# Mutating a minibinder against the J domain of yeast JJJ2

The target was the J domain of the Saccharomyces cerevisiae J protein JJJ2.

Target sequence: TYYSILGLTSNATSSEVHKSYLKLARLLHPDKTKSDKSEELFKAVVHAHSILTDEDQKLRYDRDL

Starting binder sequence: SDELDDWWDDASDYFDDQLDALRKRMNEIAASDDFSSKEEKEAALDKVFLQAIIVIHDYALAEEFYQKKKKEEERRAKAAQ

The predicted pose of the binder on its target:
């Protein structure tokens, strides 16, 4: 799930989502890792963050779980 | 309390250090030519990522515990006024 990619449970707040995203982005930043795998993981983390911090997209995602 | 705040300072420092070590490990693996195959290198990167997810999960739980205890301390202080 998008939550598990960020190391969170489905009860996570927007603040927790953002904090986890920042920690993972620092670890996976593509300018520093220079690996196709790291870039793939970074894109997944960015996407999970974008969905879970948008109220409408989060509601749709949580309903389809 | 000073004890709770000291505990949180120590816990957050521990988790930050763990994440910094994993970041360094990720960069080392990405730059390394010591792997026998692309698949082996990718598996090593996946392992570090999963370790980071575990650390982040535990960090979030520790912060939740700290915030809950701080709220309890605030309520008790207010009730004593």
């Amino acid at each position: 799930t998008y939550y598990s990619i960020l190391g969170l449970t489905s009860n996570a707040t927007s603040s927790e989502v953002h904090k986890s995203y920042l920690k993972l982005a620092r670890l996976l930043h593509p300018d520093k890792t220079k690996s196709d795998k790291s870039e793939e993981l970074f894109k997944a983390v960015v996407h999970a963050h974008s969905i879970l911090t948008d109220e409408d997209q989060k509601l749709r995602y949580d309903r389809d779980l | 309390s000073d004890e709770l705040d000291d505990w949180w300072d120590d816990a957050s420092d521990y988790f930050d250090d763990q994440l910094d070590a994993l970041r360094k490990r990720m960069n080392e693996i990405a730059a390394s030519d010591d792997f026998s195959s692309k698949e082996e290198k990718e598996a090593a990167l996946d392992k570090v990522f999963l370790q980071a997810i575990i650390v982040i999960h535990d960090y979030a739980l520790a912060e939740e515990f700290y915030q809950k205890k701080k709220k309890e301390e605030e309520r008790r202080a207010k009730a004593a006024q």

Binding was never measured, and every structure and outcome here is a computed prediction.

## 1. Leu19→Pro, Arg23→Met and Ala30→Glu

We began on the binder's first helix, where Leu19 rested against target Lys23, Arg23 against target Arg26 and Leu27, and Ala30 against target Thr33. Predicted binding was weaker, so the starting design remained the incumbent. The variant could not be placed reliably. Proline disrupts helices and was the natural suspect, but no mutation was tested alone.

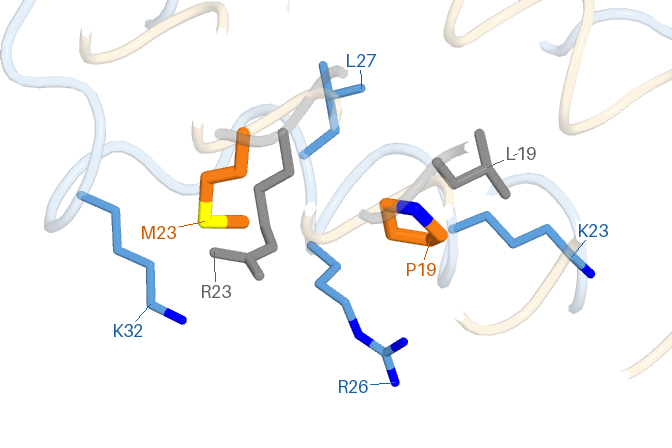
Arg23→Met and Leu19→Pro, overlaid on the earlier pose near target Lys23, Arg26 and Leu27, with old side chains gray, new ones orange and target residues blue. Dashes in these pictures mark polar contacts in a single prediction; some don't hold up in repeat predictions, and the text doesn't count them.

## 2. Ile56→Val

On the binder's second helix, Ile56 lay against target Ser20, Lys23 and Leu24. The modelled interface improved, and this variant became the incumbent. Valine kept Ser20 and Leu24 but released Lys23, while binder Ile53 shifted from target Gly7 to Ile5. One carbon fewer may have let the helix settle more comfortably.

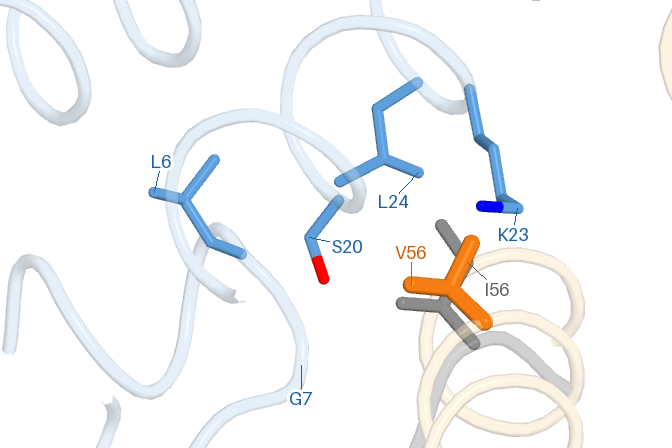
Ile56→Val beside target Ser20, Lys23 and Leu24.

## 3. Arg23→Ala

Binder Arg23 leaned on target Leu27 and Arg26, despite sharing the latter's positive charge. Alanine was predicted to be severely damaging, and no dependable pose emerged. Covering Leu27 with a larger side chain probably mattered more than relieving the repulsion.

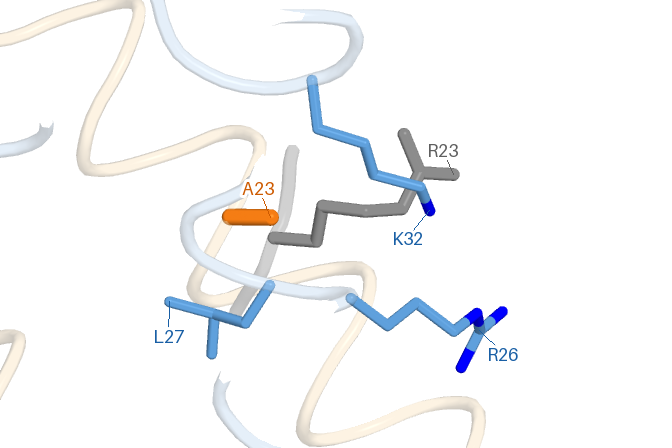
Arg23→Ala near target Arg26 and Leu27.

## 4. Asp20→Leu and Ile53→Tyr

Binder Asp20 only grazed target Arg26, and Ile53 sat against target Ile5. The modelled interface deteriorated sharply, leaving the binder's position uncertain. Losing an acid near Arg26 could have been responsible, as could crowding Ile5 with an aromatic ring.

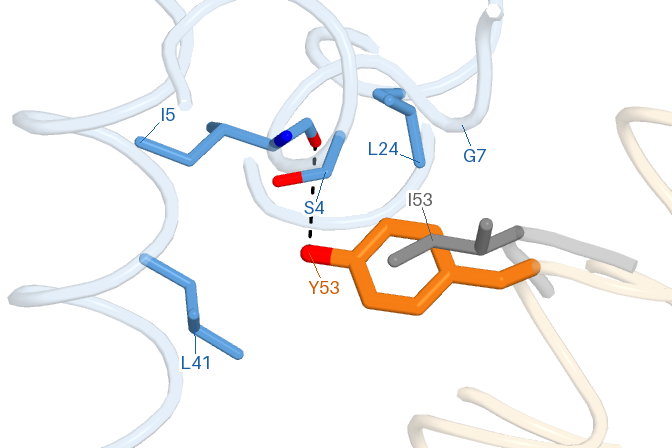
Ile53→Tyr near target Ser4, Ile5 and Gly7.

## 5. Glu42→Ile, Phe49→Met and Glu63→Gly

These mutations spanned the second helix: Glu42 touched target Lys37, Phe49 nestled among target Leu28, Leu41 and Val45, and Glu63 formed a salt bridge with target Lys19. Predicted binding was far weaker, with no convincing pose. Two acids and an aromatic ring had gone at once, so we could not apportion the blame.

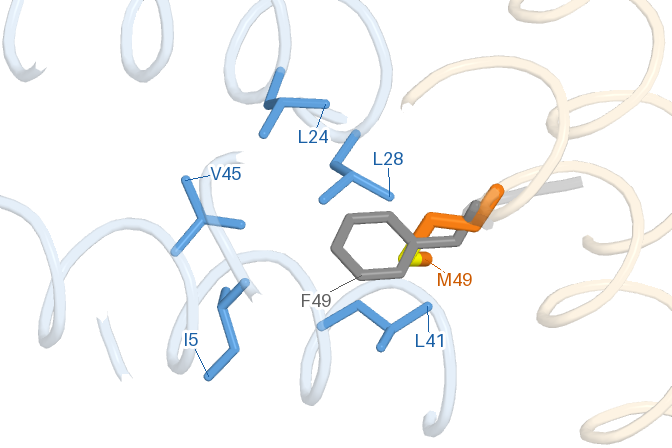
Phe49→Met, overlaid on the earlier pose, among target Leu28, Leu41 and Val45.

## 6. Leu45→His

Binder Leu45 lay along target Lys37. This mutation was predicted to be highly damaging, and the complex became uncertain. A lysine's hydrocarbon stem offers a greasy surface, which probably suited an aliphatic partner better than a polar ring.

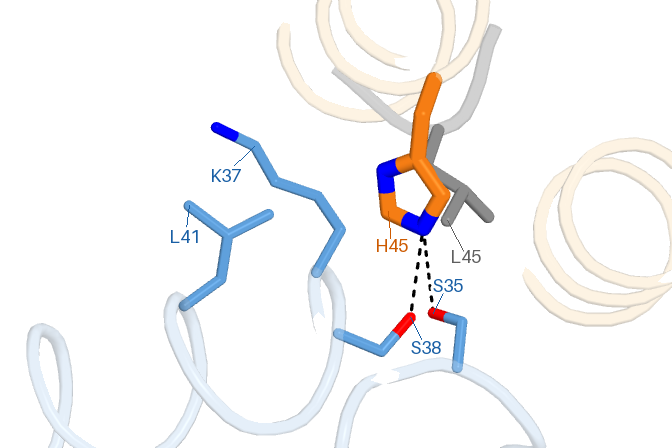
Leu45→His beside target Lys37 and Ser38.

## 7. Met26→Tyr

In the incumbent, binder Met26 merely brushed target Leu27, Leu28 and Ser38. With tyrosine, the modelled interface deteriorated badly and had no trustworthy arrangement. Light contact evidently did not guarantee spare room: flexible methionine may have fitted where a rigid ring could not.

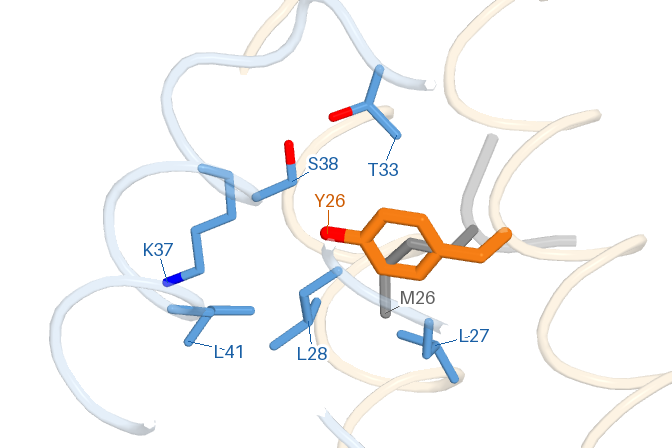
Met26→Tyr near target Leu27, Leu28 and Ser38.

## 8. Phe49→Leu

We returned to binder Phe49 and its hydrophobic partners, target Leu28, Leu41 and Val45. Predicted binding became much weaker, and the variant found no reliable placement. Leucine is also hydrophobic, so the patch seemed to need the size or flat shape of the phenyl ring.

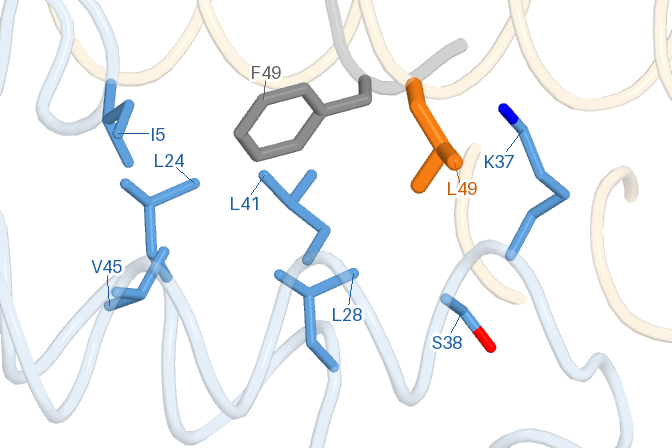
Phe49→Leu among target Leu24, Leu28, Leu41 and Val45.

## 9. Asp20→Glu

Binder Asp20 sat just within reach of target Arg26. Lengthening it was predicted to be tolerated, without gain, and the incumbent stayed. Glutamate formed a salt bridge with Arg26, but an exposed ion pair may earn little when water competes for both charges.

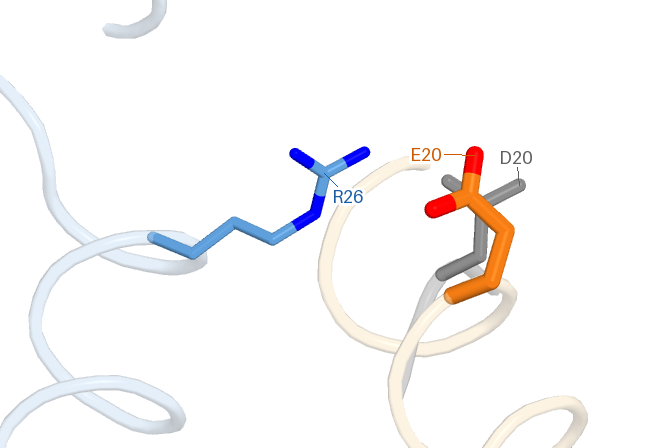
Asp20→Glu beside target Arg26.

## 10. Glu42→Gln

Binder Glu42 rested against target Lys37. Its replacement was predicted to be very damaging, and no credible pose remained. Glutamine preserves the size while removing the charge, which suggested that attraction to Lys37 mattered even without a direct salt bridge.

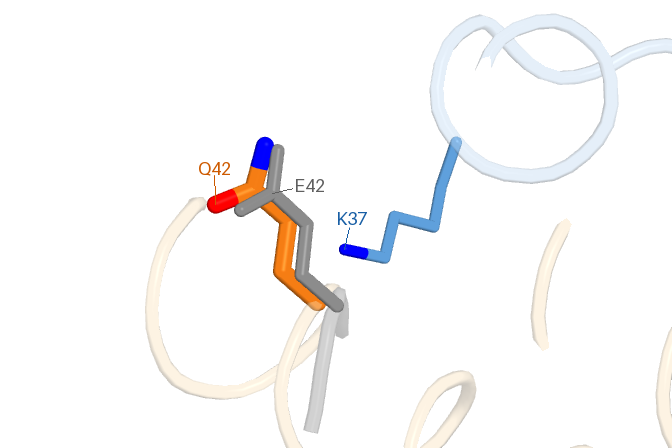
Glu42→Gln beside target Lys37.

## 11. His57→Arg and Tyr59→Trp

Binder His57 touched target Gly7 and hydrogen-bonded to its backbone, while Tyr59 lay against target Lys23. Predicted binding was stronger, and both mutations entered the incumbent.

Arg57 kept the Gly7 contact without the hydrogen bond, and Trp59 stayed on Lys23, perhaps covering its stem more fully. Elsewhere, binder Asp16 gained a salt bridge to target Arg26. Two like-charge encounters also eased, binder Arg23 with target Arg26 and binder Glu64 with target Glu16. Neither mutation could take sole credit.

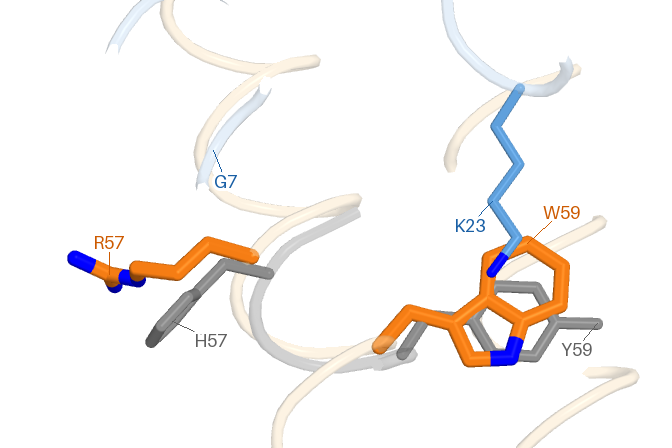
His57→Arg and Tyr59→Trp with target Gly7 and Lys23.

## 12. Ile53→Gln

Binder Ile53 made a nonpolar contact with target Ile5. The mutation was predicted to be advantageous and was carried forward. Glutamine hydrogen-bonded to the backbone of target Ser4 and Ile5, although binder Arg57 lost touch with target Gly7. Its amide probably satisfied backbone groups that isoleucine could only cover.

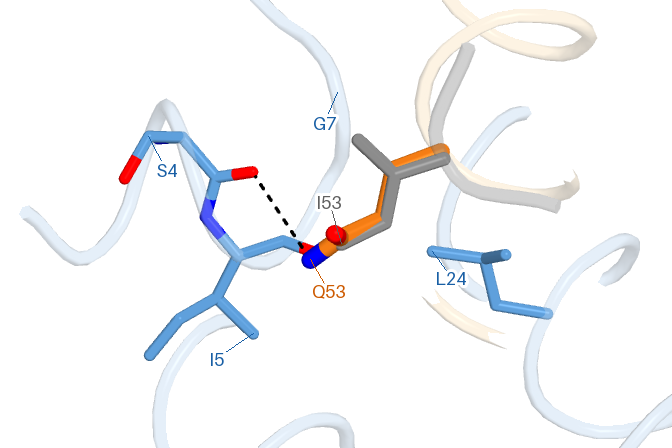
Ile53→Gln beside target Ser4 and Ile5.

## 13. Leu19→Arg

Binder Leu19 sat against target Lys23. Predicted binding was far weaker, so leucine stayed. Yet Arg19 hydrogen-bonded to the Lys23 backbone and touched target Leu27. Binder Asn27 also bonded to the backbone of target Lys32, and binder Val56 and Glu63 engaged Lys23. These contacts did not explain the loss, though adding positive charge near target Lys23 and Arg26 may have been costly.

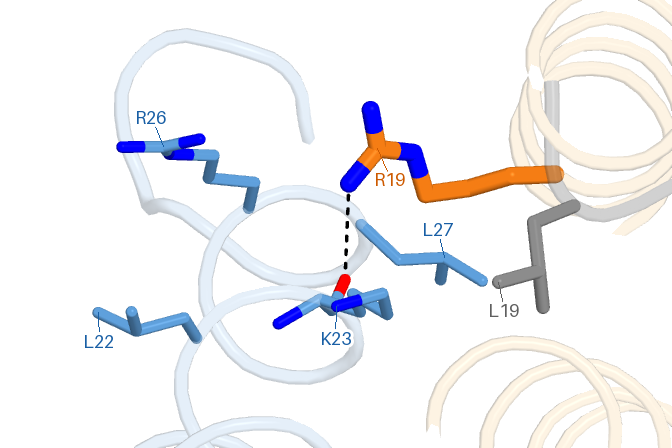
Leu19→Arg near target Lys23, Arg26 and Leu27.

## 14. Arg23→Ile, Leu45→Ile and Glu64→Asn

By now binder Arg23 rested on target Leu27, Leu45 lay on target Lys37, and Glu64 sat against the like-charged target Glu16. The modelled interface improved, and all three mutations joined the incumbent.

Ile23 touched both Arg26 and Leu27, Ile45 reached Ser38 as well as Lys37, and Asn64 hydrogen-bonded to Glu16. Binder Phe49 also picked up target Leu24, and Val56 regained target Lys23. Closer packing and a repulsion turned into a hydrogen bond were both plausible contributors.

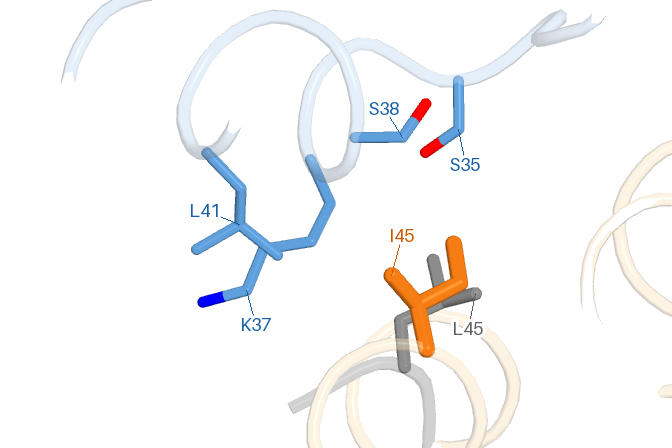
Leu45→Ile beside target Lys37 and Ser38.

## 15. Phe49→Trp and Gln53→Asp

Binder Phe49 now contacted target Leu24, Leu28, Leu41 and Val45, while Gln53 held the backbone of target Ser4 and Ile5. The pair was predicted to be severely damaging, and the pose could no longer be trusted. Tryptophan may have overfilled the patch, while aspartate is shorter than glutamine and lacks its hydrogen-bond donor. Either might have sufficed.

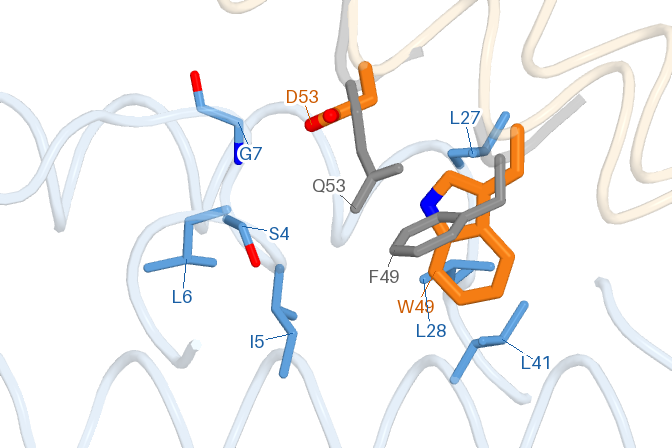
Phe49→Trp and Gln53→Asp, overlaid on the earlier pose, near target Ser4, Ile5, Leu28 and Leu41.

## 16. Glu42→Asp

Binder Glu42 still leaned on target Lys37. Predicted binding was essentially unchanged, and we kept the incumbent. Aspartate held the contact, and binder Asp46 added packing against the same lysine. Set beside the glutamine variant, this suggested that charge counted for more than length.

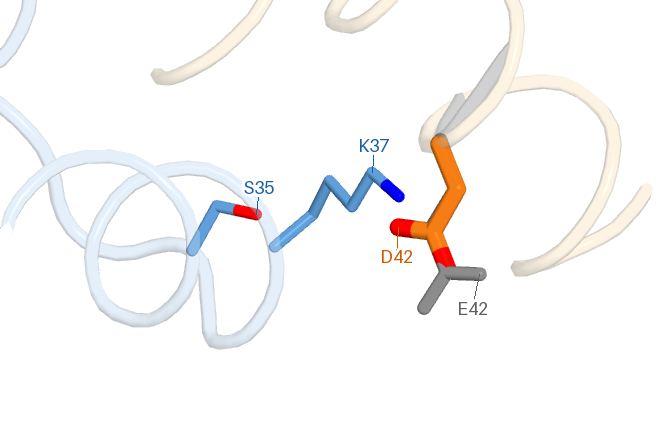
Glu42→Asp beside target Lys37.

## 17. Ile23→Arg and Glu42→Asp

Binder Ile23 covered target Arg26 and Leu27, and Glu42 touched target Lys37. Together the mutations were predicted to be tolerated, but they did not displace the incumbent.

Arg23 kept Leu27 while bringing like charge back near Arg26, and Asp42 stayed on Lys37. Binder Met26 gained target Leu28, whereas Ile45 lost target Ser38 and Val56 lost target Lys23. Since Asp42 alone had been neutral, arginine and isoleucine seemed about equally suitable. The gain in variant 14 therefore probably owed more to Ile45, Asn64 or both.

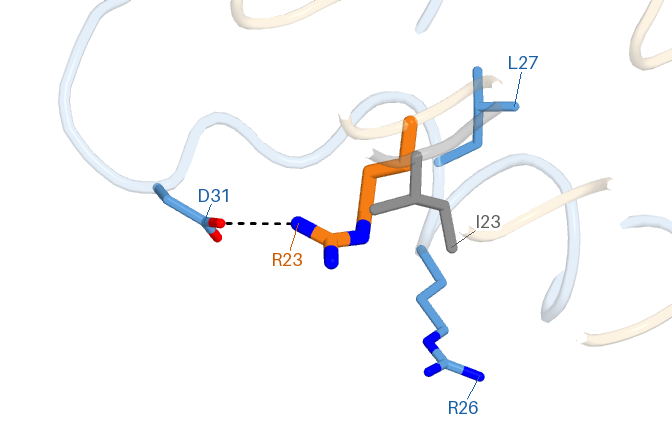
Ile23→Arg near target Arg26 and Leu27.

## The best design and what the target asks for

Variant 14 was the best overall, with a confidently modelled interface and far stronger predicted binding than the start. It carried Arg23→Ile, Leu45→Ile, Ile53→Gln, Ile56→Val, His57→Arg, Tyr59→Trp and Glu64→Asn.

Final binder sequence: SDELDDWWDDASDYFDDQLDALIKRMNEIAASDDFSSKEEKEAAIDKVFLQAQIVVRDWALAENFYQKKKKEEERRAKAAQ

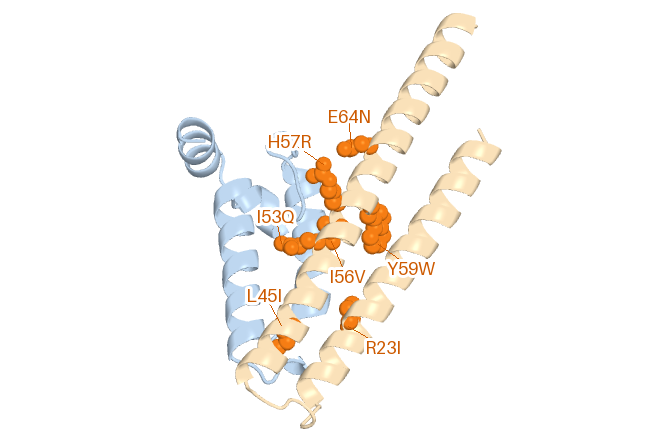
The final complex, with the target pale blue, the binder pale orange and side chains that differ from the start as orange spheres.

The predictions favored a closely fitted hydrophobic center, with binder Phe49 on target Leu24, Leu28, Leu41 and Val45, and a compact Val56 on target Ser20, Lys23 and Leu24. Around it, they favored binder Leu19 and Trp59 against target Lys23, an aliphatic residue at 45 against target Lys37, and Met26 with isoleucine or arginine at 23 over target Leu27.

At the rim, they favored acids facing the target's basic residues: binder positions 42 and 46 at Lys37, 16 and 20 at Arg26, and 63 at Lys19. Of these, only position 42 had its charge tested in isolation. Neutral amides suited the target's Ser4–Ile5 backbone, reached by binder Gln53, and possibly target Glu16, reached by Asn64.

The predictions argued against replacing binder Phe49, trimming position 23 to alanine, neutralizing position 42, or introducing tyrosine at 26, histidine at 45 or arginine at 19.